Designing a minibinder against a Petrotogaceae flavin reductase-like protein

The starting design is an 83-residue helical minibinder that lays a long, glycine-rich loop against its target, a flavin reductase-like domain-containing protein from Petrotogaceae. All structures and binding outcomes described here come from computational prediction and have not been measured.

Target sequence: MSINRFSEKIVMPVCLITVKSDSFINSMTVAWSTPLSANPPLFGFAIKKQRYTYPMLMKEKEFTVTFLPYEKSELSVKLGRISAREGDKLLAAGVKLKGSEFVKAPYILDGYFSMECTLENTFTTGDHELVVGKVVAIHENEGSLENLKPLMYLTKDTFSTIDEGKIKKIDTKKVIEEIRKKLKRGVQGD

Starting binder sequence: MTEAELEQLSDEELLARLERLLETEPDPAFLSNLSPETQAVVAILRRRDIEAMIENGGPLNGDGPSGPASDRAEDLLRAAAER

Predicted starting complex, target first:
């Protein structure tokens, strides 16, 4: 694996960034995102300045984030590989939108979790900008959480999700007690 | 140049040609308003970057083809629209 492909082993959930400028609504696909802070609530994602969405985002300073379920892999490709410079891709893809509570940008109903964000800061991080958004509202789709299957990007437009047969809950108290016993024996034997 | 002839050019040659073509485009703000040759150059660069992503991998992190040639082409298009 080339060093420039290091991110292929950092499997992340896929989301959409939606921005509205006047009457035009645009969205792009992001596989490079992360929570950054709980208090204040901050979310970050990477974007190249060359993306059609970038100047819209810098101008409007408000956006929504929508996390996609596994079944929406084709939507993620449509919005991630086709630029709004070619036309109204959201209309063409038949995306369902809902008006936001606090920001201009609507959020996409085709996902399982959406956040309304205001632009907090940006940082240059190599060939991408890190965009930091403050989360000002959240929206959960009814019924989608019981069997959540997040869309996870691998590489080469190949996707995966959570295997329900591999979900495991750890006995935290037992694990902590086991390591604390070893630390006590090590201190005593020292 | 015909599309077949353009396909023989390297990315660097296509980018140099794109820069020259954009000097004479009357309305470069929209892709559909570009001359057929200019549209063909942009399309070839975009297609090559998608093919490279399919072959070699790459991020799903944007709203269009992404790679060195496509990024440079977008810089040129944006600069032309601002003149």
């Amino acid at each position: 694996m080339s060093i420039n492909r290091f991110s292929e082993k950092i499997v992340m959930p896929v989301c959409l960034i939606t921005v509205k400028s006047d009457s035009f609504i645009n969205s792009m696909t992001v596989a490079w995102s992360t929570p950054l802070s709980a208090n204040p609530p901050l979310f970050g994602f990477a974007i190249k300045k060359q993306r059609y969405t970038y100047p819209m985002l810098m101008k409007e300073k408000e956006f929504t984030v929508t996390f996609l379920p596994y079944e929406k892999s084709e939507l993620s490709v449509k919005l991630g590989r086709i630029s709004a410079r070619e036309g109204d891709k959201l209309l063409a893809a038949g995306v369902k939108l809902k008006g936001s509570e606090f920001v201009k940008a609507p959020y996409i109903l085709d996902g399982y979790f959406s956040m309304e964000c205001t632009l907090e800061n940006t940082f240059t991080t190599g060939d991408h900008e890190l965009v930091v958004g403050k989360v000002v509202a959240i929206h959960e789709n009814e019924g989608s959480l019981e069997n959540l299957k997040p869309l996870m990007y691998l590489t080469k437009d190949t996707f995966s999700t959570i295997d329900e047969g591999k979900i495991k809950k750890i006995d935290t108290k037992k694990v902590i007690e086991e390591i604390r016993k070893k630390l006590k024996r090590g201190v005593q034997g020292d | 140049m015909t599309e077949a002839e353009l396909e023989q050019l390297s990315d660097e040659e296509l980018l140099a040609r794109l820069e020259r073509l954009l000097e004479t485009e009357p309305d470069p703000a929209f892709l559909s308003n570009l001359s057929p040759e200019t549209q063909a150059v942009v399309a070839i660069l975009r297609r090559r970057d998608i093919e490279a992503m399919i072959e070699n991998g790459g991020p799903l992190n944007g709203d269009g083809p992404s790679g060195p040639a496509s990024d440079r082409a977008e810089d040129l298009l944006r600069a032309a629209a601002e003149r």

The loop runs between binder helices 3 and 4. Its L60 sits among target T29, G80, R81, Y153 and F159, while its N61 hydrogen bonds to the backbone of target A31, W32 and A46. Binder D63 lies against target M28, R51 and Y52, hydrogen bonding to the T53 side chain and the backbone of Y52 and T53. On one flank, binder helix 3 rests on target R81 and K156. On the other, the acidic residues of helix 4 meet target K48, Q50, R51 and R85. Each new design is made from, and compared with, the best one so far, which I call the template.

The first design combines D71E and E74H in helix 4, and is predicted to be strongly deleterious. In the template, D71 forms salt bridges with target K48 and R51, and E74 pairs with target R85. The mutant cannot be placed reliably, so its contacts are unknown. Lengthening one acid and removing the other plausibly spoils the match to this basic surface, and neither mutation is kept.

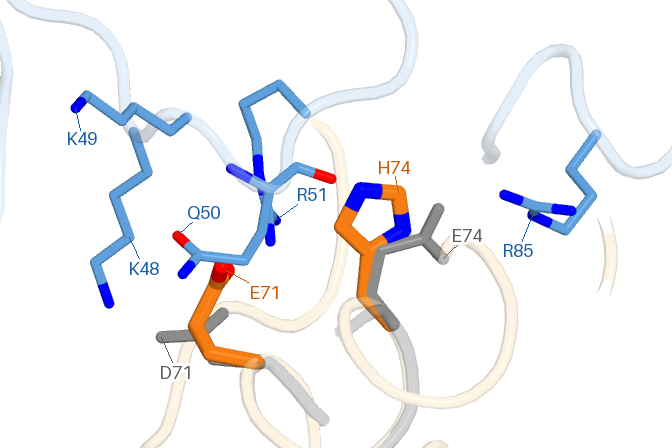
D71E and E74H are laid onto the template's pose near target K48, Q50, R51 and R85, with old side chains in gray, new ones in orange and target residues in blue. In every panel, a dashed line is a polar contact in that particular model; only those that persist from model to model count as bonds in the text.

A29V with R78Q is expected to help. Binder A29, in an earlier loop, only grazes target R85, whereas V29 hydrogen bonds to it through the backbone. In helix 4, Q78 keeps the arginine's hydrogen bonds to the backbone of target K49 and Q50. It gives up packing on target Q50 and P55, but takes a positive charge away from the vicinity of R85, and binder F30 and E74 now pack against that arginine. Reduced repulsion or a better seated loop could explain the gain. Both mutations enter the template.

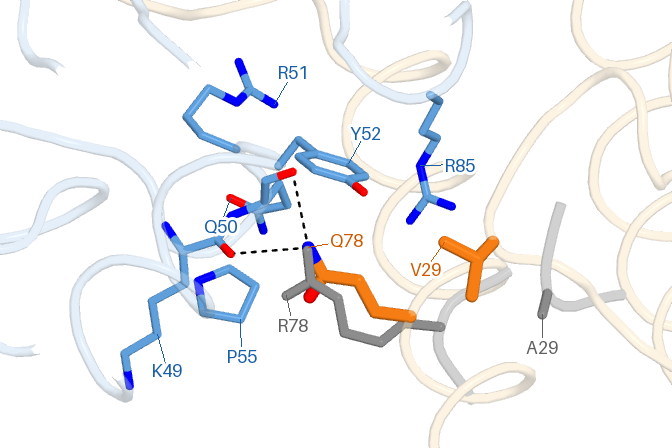
R78Q and A29V are shown with target K49, Q50, Y52, P55 and R85.

L60V and D63S, both in the central loop, are expected to hurt badly. No dependable pose emerges, and the template stands. Valine is still hydrophobic, but may be too short to reach target Y153 and F159 as leucine does. Serine lacks the carboxylate that suits the backbone of target Y52 and T53. Either loss could be responsible.

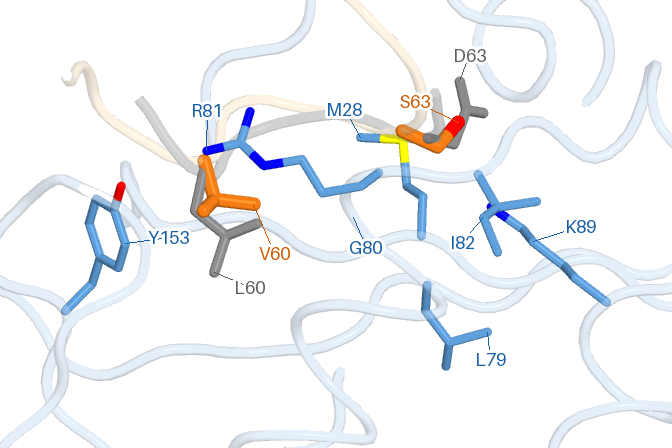
D63S and L60V appear beside target M28, G80, R81 and Y153.

Pairing G57E with G62Y is predicted to be highly deleterious. Binder G57 only brushes target T155 and K156, while binder G62 makes a main-chain hydrogen bond with target T29. The mutant has no trustworthy pose to inspect, but I suspect that such a close approach of the backbones leaves little room for a tyrosine ring.

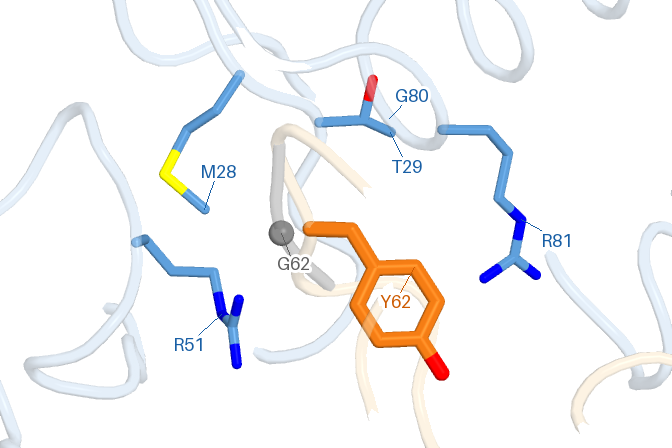
G62Y is shown among target M28, T29, R51, G80 and R81.

A43S and I50L, both in helix 3, are predicted to be beneficial. Binder position 43 has no persistent contact with the target before or after. Binder I50 packs against target R81, and L50 no longer does so consistently. Binder M53 also loses its contact with target D157, and binder Q78 its bond to the target Q50 backbone. The like-charge approach of binder R46 to target R85 disappears, which may be useful, but the contacts do not really explain the improvement. This design becomes the template.

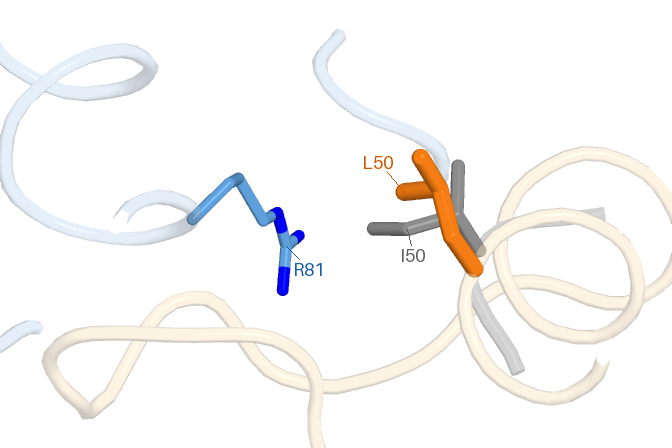
I50L is shown next to target R81.

With G62W and D63Q, the prediction is strongly deleterious. The binder cannot be positioned with confidence, and the design is dropped. As with tyrosine, a large ring at binder position 62 probably obstructs the backbone pairing with target T29. Glutamine is longer than aspartate and uncharged, so it may also miss the hydrogen bonds at target Y52 and T53.

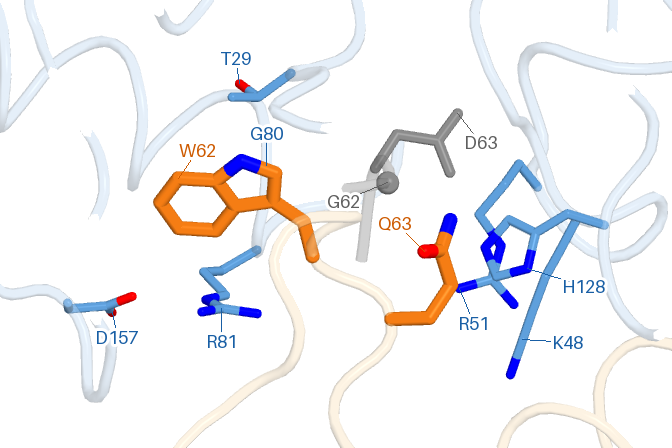
D63Q and G62W are overlaid on the template's pose, with target T29, K48, R51, G80 and R81.

The combination of L9M and R46F is expected to help. Binder residue 9, in a loop, makes no lasting target contact as either leucine or methionine. In helix 3, R46 gives up a salt bridge with target E86, and F46 packs on target R85 instead. An aromatic ring can lie along an arginine without charge repulsion, which makes R46F the likelier contributor, although it is not tested alone. Binder F30 also gains packing on target F24 and A84, and binder D63 adds a main-chain bond to target G80. Both mutations are carried forward.

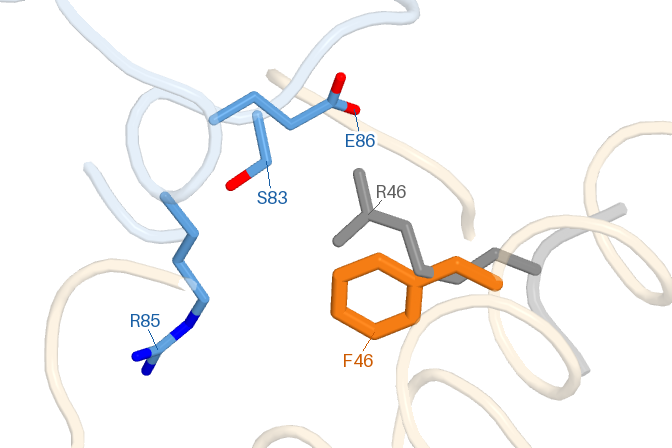
R46F is shown with target S83, R85 and E86.

L50A together with D63S is predicted to be severely deleterious. Binder L50 is only marginally in contact with target R81, so alanine has little to lose there. Binder S63 still touches target M28, but lacks the aspartate's hydrogen bonds to target Y52, T53, G80 and S83. Further away, binder F30 leaves target F24, binder F46 leaves target R85, and binder N61 loses its bond to target A46. I infer that D63 helps seat the whole binder: target T53 lies at the start of a helix, where free backbone NH groups typically welcome a carboxylate.

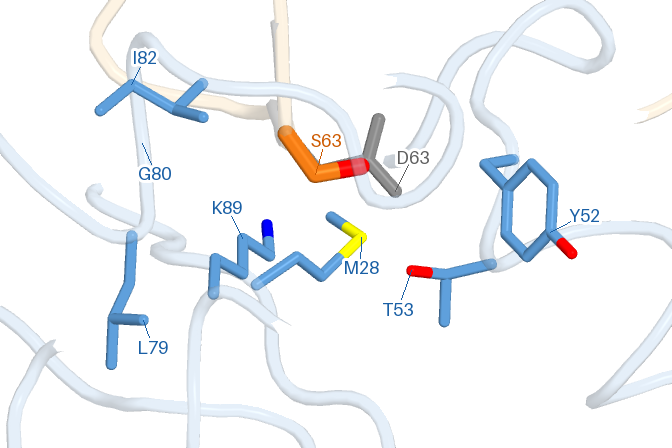
D63S is drawn with target M28, Y52, T53 and G80.

The design carrying L60R and S66N is expected to hurt predicted binding greatly. In the template, L60 packs among target T29, R81, Y153 and F159, and S66, further along the loop, hydrogen bonds to target K48 and R51. The mutant yields no reliable arrangement. Arginine would bring a positive charge into a partly aromatic pocket beside target R81, and asparagine may not reproduce the serine's bonding geometry.

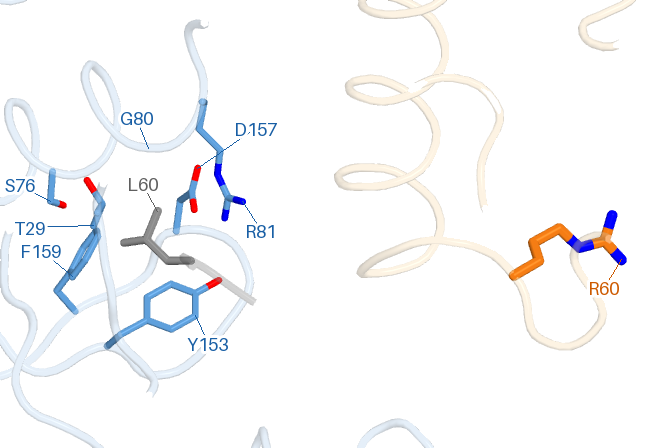
L60R is laid onto the template's pose among target T29, R81, Y153 and F159.

For E55R with D63P, the predicted effect is strongly deleterious. Binder E55, in helix 3, only skims target K156, though an arginine there would face a like charge. Proline at binder position 63 removes both the carboxylate and the backbone NH, and restricts the loop's shape. That seems the larger disturbance, but there is no credible pose to confirm it.

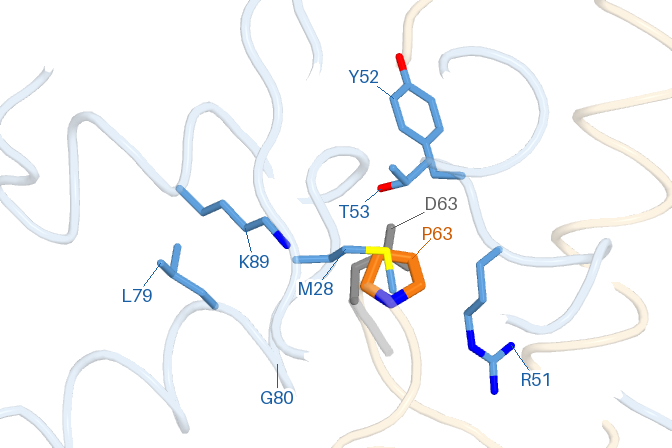
D63P is shown near target M28, R51, Y52, T53 and G80.

L50Q and G57I are expected to hurt considerably. Both template residues touch the target only lightly. In the mutant, Q50 hydrogen bonds to the backbone of target R81, and I57 packs on target K156 and D157 while its backbone bonds to target R5. Binder G58 and L60 gain contacts too. Against that, hydrogen bonds are lost from binder N56, P59 and S66 to target R5, R81 and K48, respectively. Replacing the glycine may strain the loop, but the contacts alone do not account for so large a drop. The template is retained.

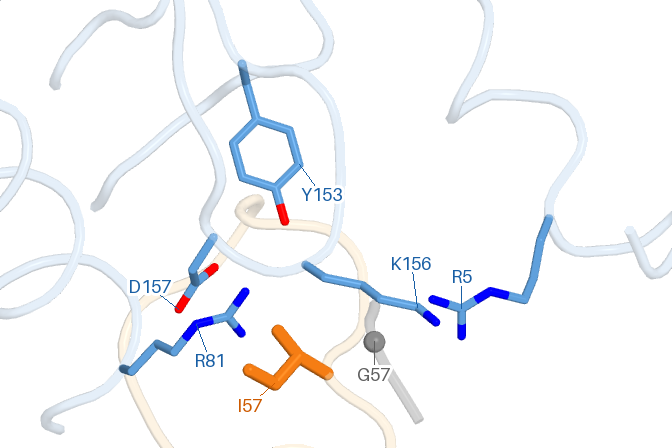
G57I appears with target R5, R81, Y153, K156 and D157.

In helix 4, E74Q plus L77K is predicted to be highly deleterious. Binder E74 and L77 both pack on target R85 in the template, and E74 also forms a salt bridge with it. The mutant's placement is uncertain. Neutralizing the acid and adding a lysine would make the surroundings of that arginine more positive, which is a plausible cause.

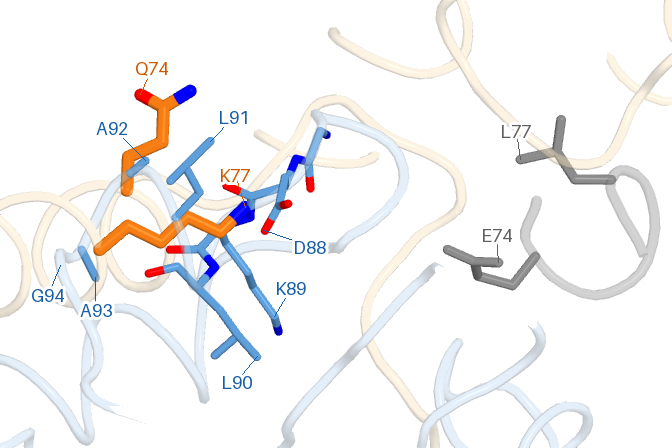
E74Q and L77K are overlaid on the template's pose, with target residues G87 through G94 drawn.

L60S with L77Q is expected to hurt severely. Both mutations exchange a leucine for a polar residue, one in the pocket by target Y153 and F159 and the other against target R85, and no convincing pose results. Since neither adds a charge, lost hydrophobic packing is the simplest reading, though its division between the sites is unknown.

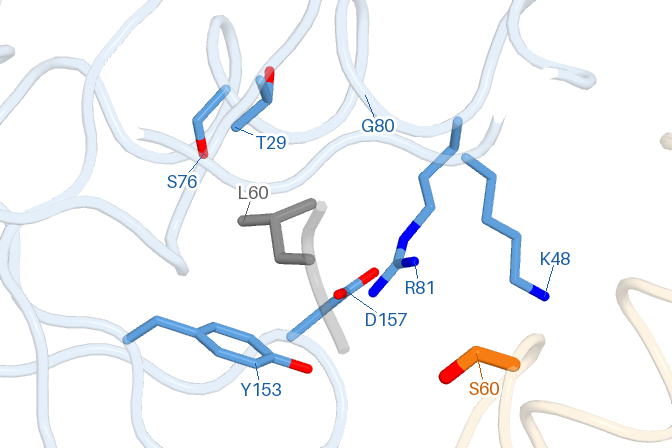
L60S is laid onto the template's pose near target T29, G80, R81 and Y153.

Introducing L60K and D75G is predicted to be strongly deleterious. This binder also has no well-defined position on the target. Lysine offers an aliphatic stem, but would carry a charge into the leucine's pocket next to target R81. Glycine removes the side chain with which binder D75 packs on and hydrogen bonds to target Q50, and it may destabilize helix 4.

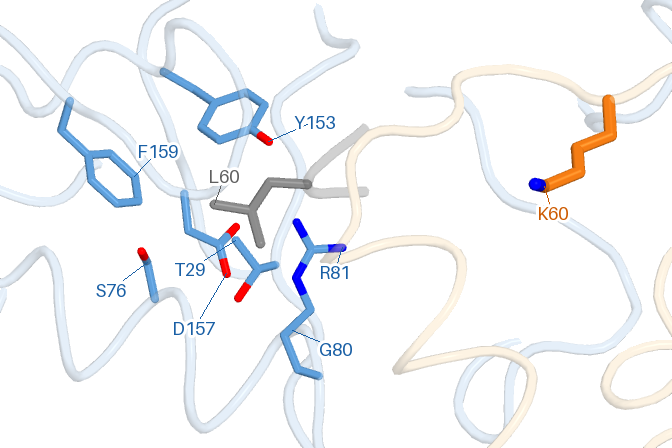
L60K is overlaid on the template's pose among target T29, R81, Y153 and F159.

E55D and D71T are expected to hurt, though more moderately. Binder D55 makes a backbone hydrogen bond to target K156, which E55 hardly reaches. Binder T71 still packs on target Q50 but loses the salt bridges to K48 and R51. Binder E74 picks up target R51, perhaps in partial compensation, while binder P28, V29 and F46 all lose contacts with target R85. This suggests that an acid at position 71 helps hold the whole flank in place. The mutations are not adopted.

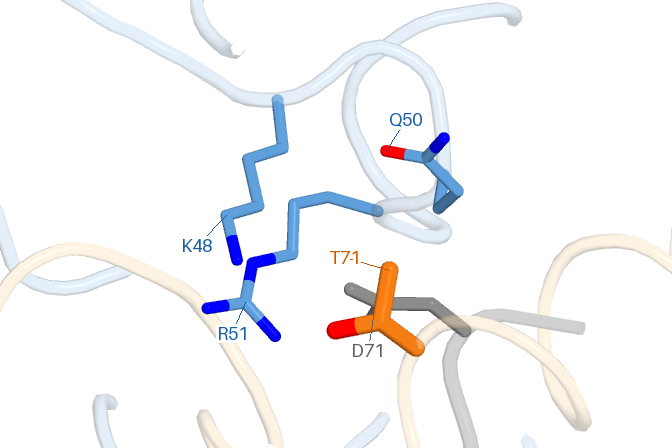
D71T is shown with target K48, Q50 and R51.

L60H combined with D63Y is predicted to be severely deleterious. Binder H60 only grazes target W32 and Y153, without the leucine's packing or its main-chain bond to target A31. Binder Y63 lies on target T29 and G80 and makes a backbone bond to R81, abandoning the network at target Y52 and T53. Some contacts form elsewhere, but binder V29, F30 and F46 lose packing on target Y52, F24 and R85, respectively. The loop appears to shift to accommodate the rings.

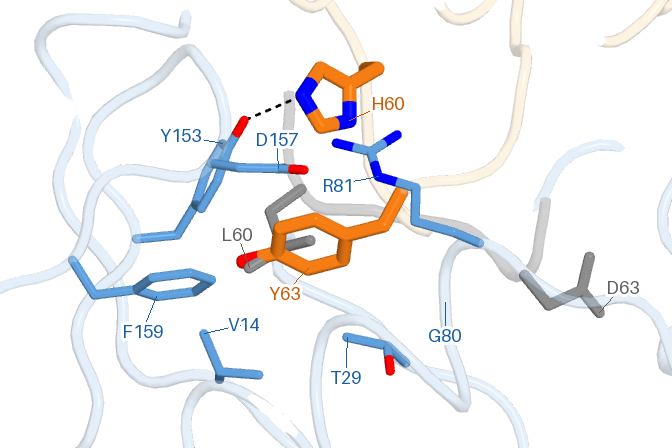
D63Y and L60H are shown with the template laid onto the new pose, near target T29, G80, R81, Y153 and F159.

The best design overall is the template produced by L9M and R46F, which also carries A29V, A43S, I50L and R78Q. It is predicted to be far better than the starting design, and its interface is modelled with confidence.

Final binder sequence: MTEAELEQMSDEELLARLERLLETEPDPVFLSNLSPETQAVVSILFRRDLEAMIENGGPLNGDGPSGPASDRAEDLLQAAAER

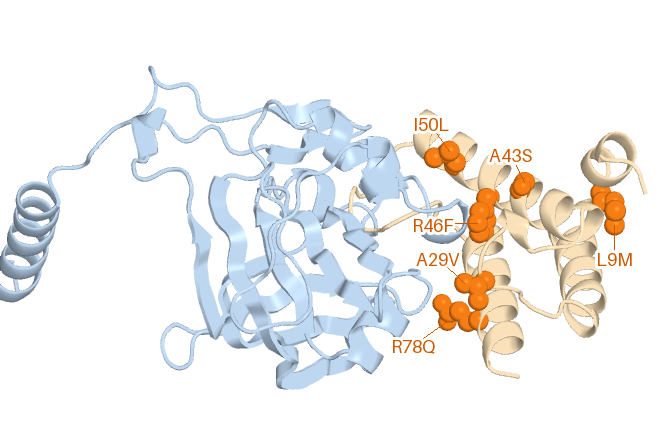
The final complex is shown with the target in pale blue, the binder in pale orange and the side chains that differ from the start as orange spheres.

For this target, the predictions favor keeping the central loop as it began. That means leucine at binder position 60 for the pocket by target Y153 and F159, glycine at 62 for the close approach to target T29, and aspartate at 63 for target Y52 and T53. Every design that alters one of these, or binder G57, fares much worse, although each carries a second mutation. Binder P59 and N61 also contact the target closely, but are never varied. Along helix 4, the predictions favor aspartate at 71 facing target K48 and R51, glutamate at 74 facing target R85, and aspartate at 75 beside target Q50.

The predicted gains all coincide with changes around target R85. The favored binder surrounds it with backbone hydrogen bonds from the loop bearing V29 and with the nonpolar side chains of F30, L31, F46 and L77, and has a neutral glutamine at 78. The things to avoid appear to be positive charge near that arginine, loss of the helix 4 acids, bulky replacements for the loop glycines, and shorter, polar or charged substitutes for binder L60. Added contacts bring no predicted benefit here when the central loop loses its own hydrogen bonds in exchange.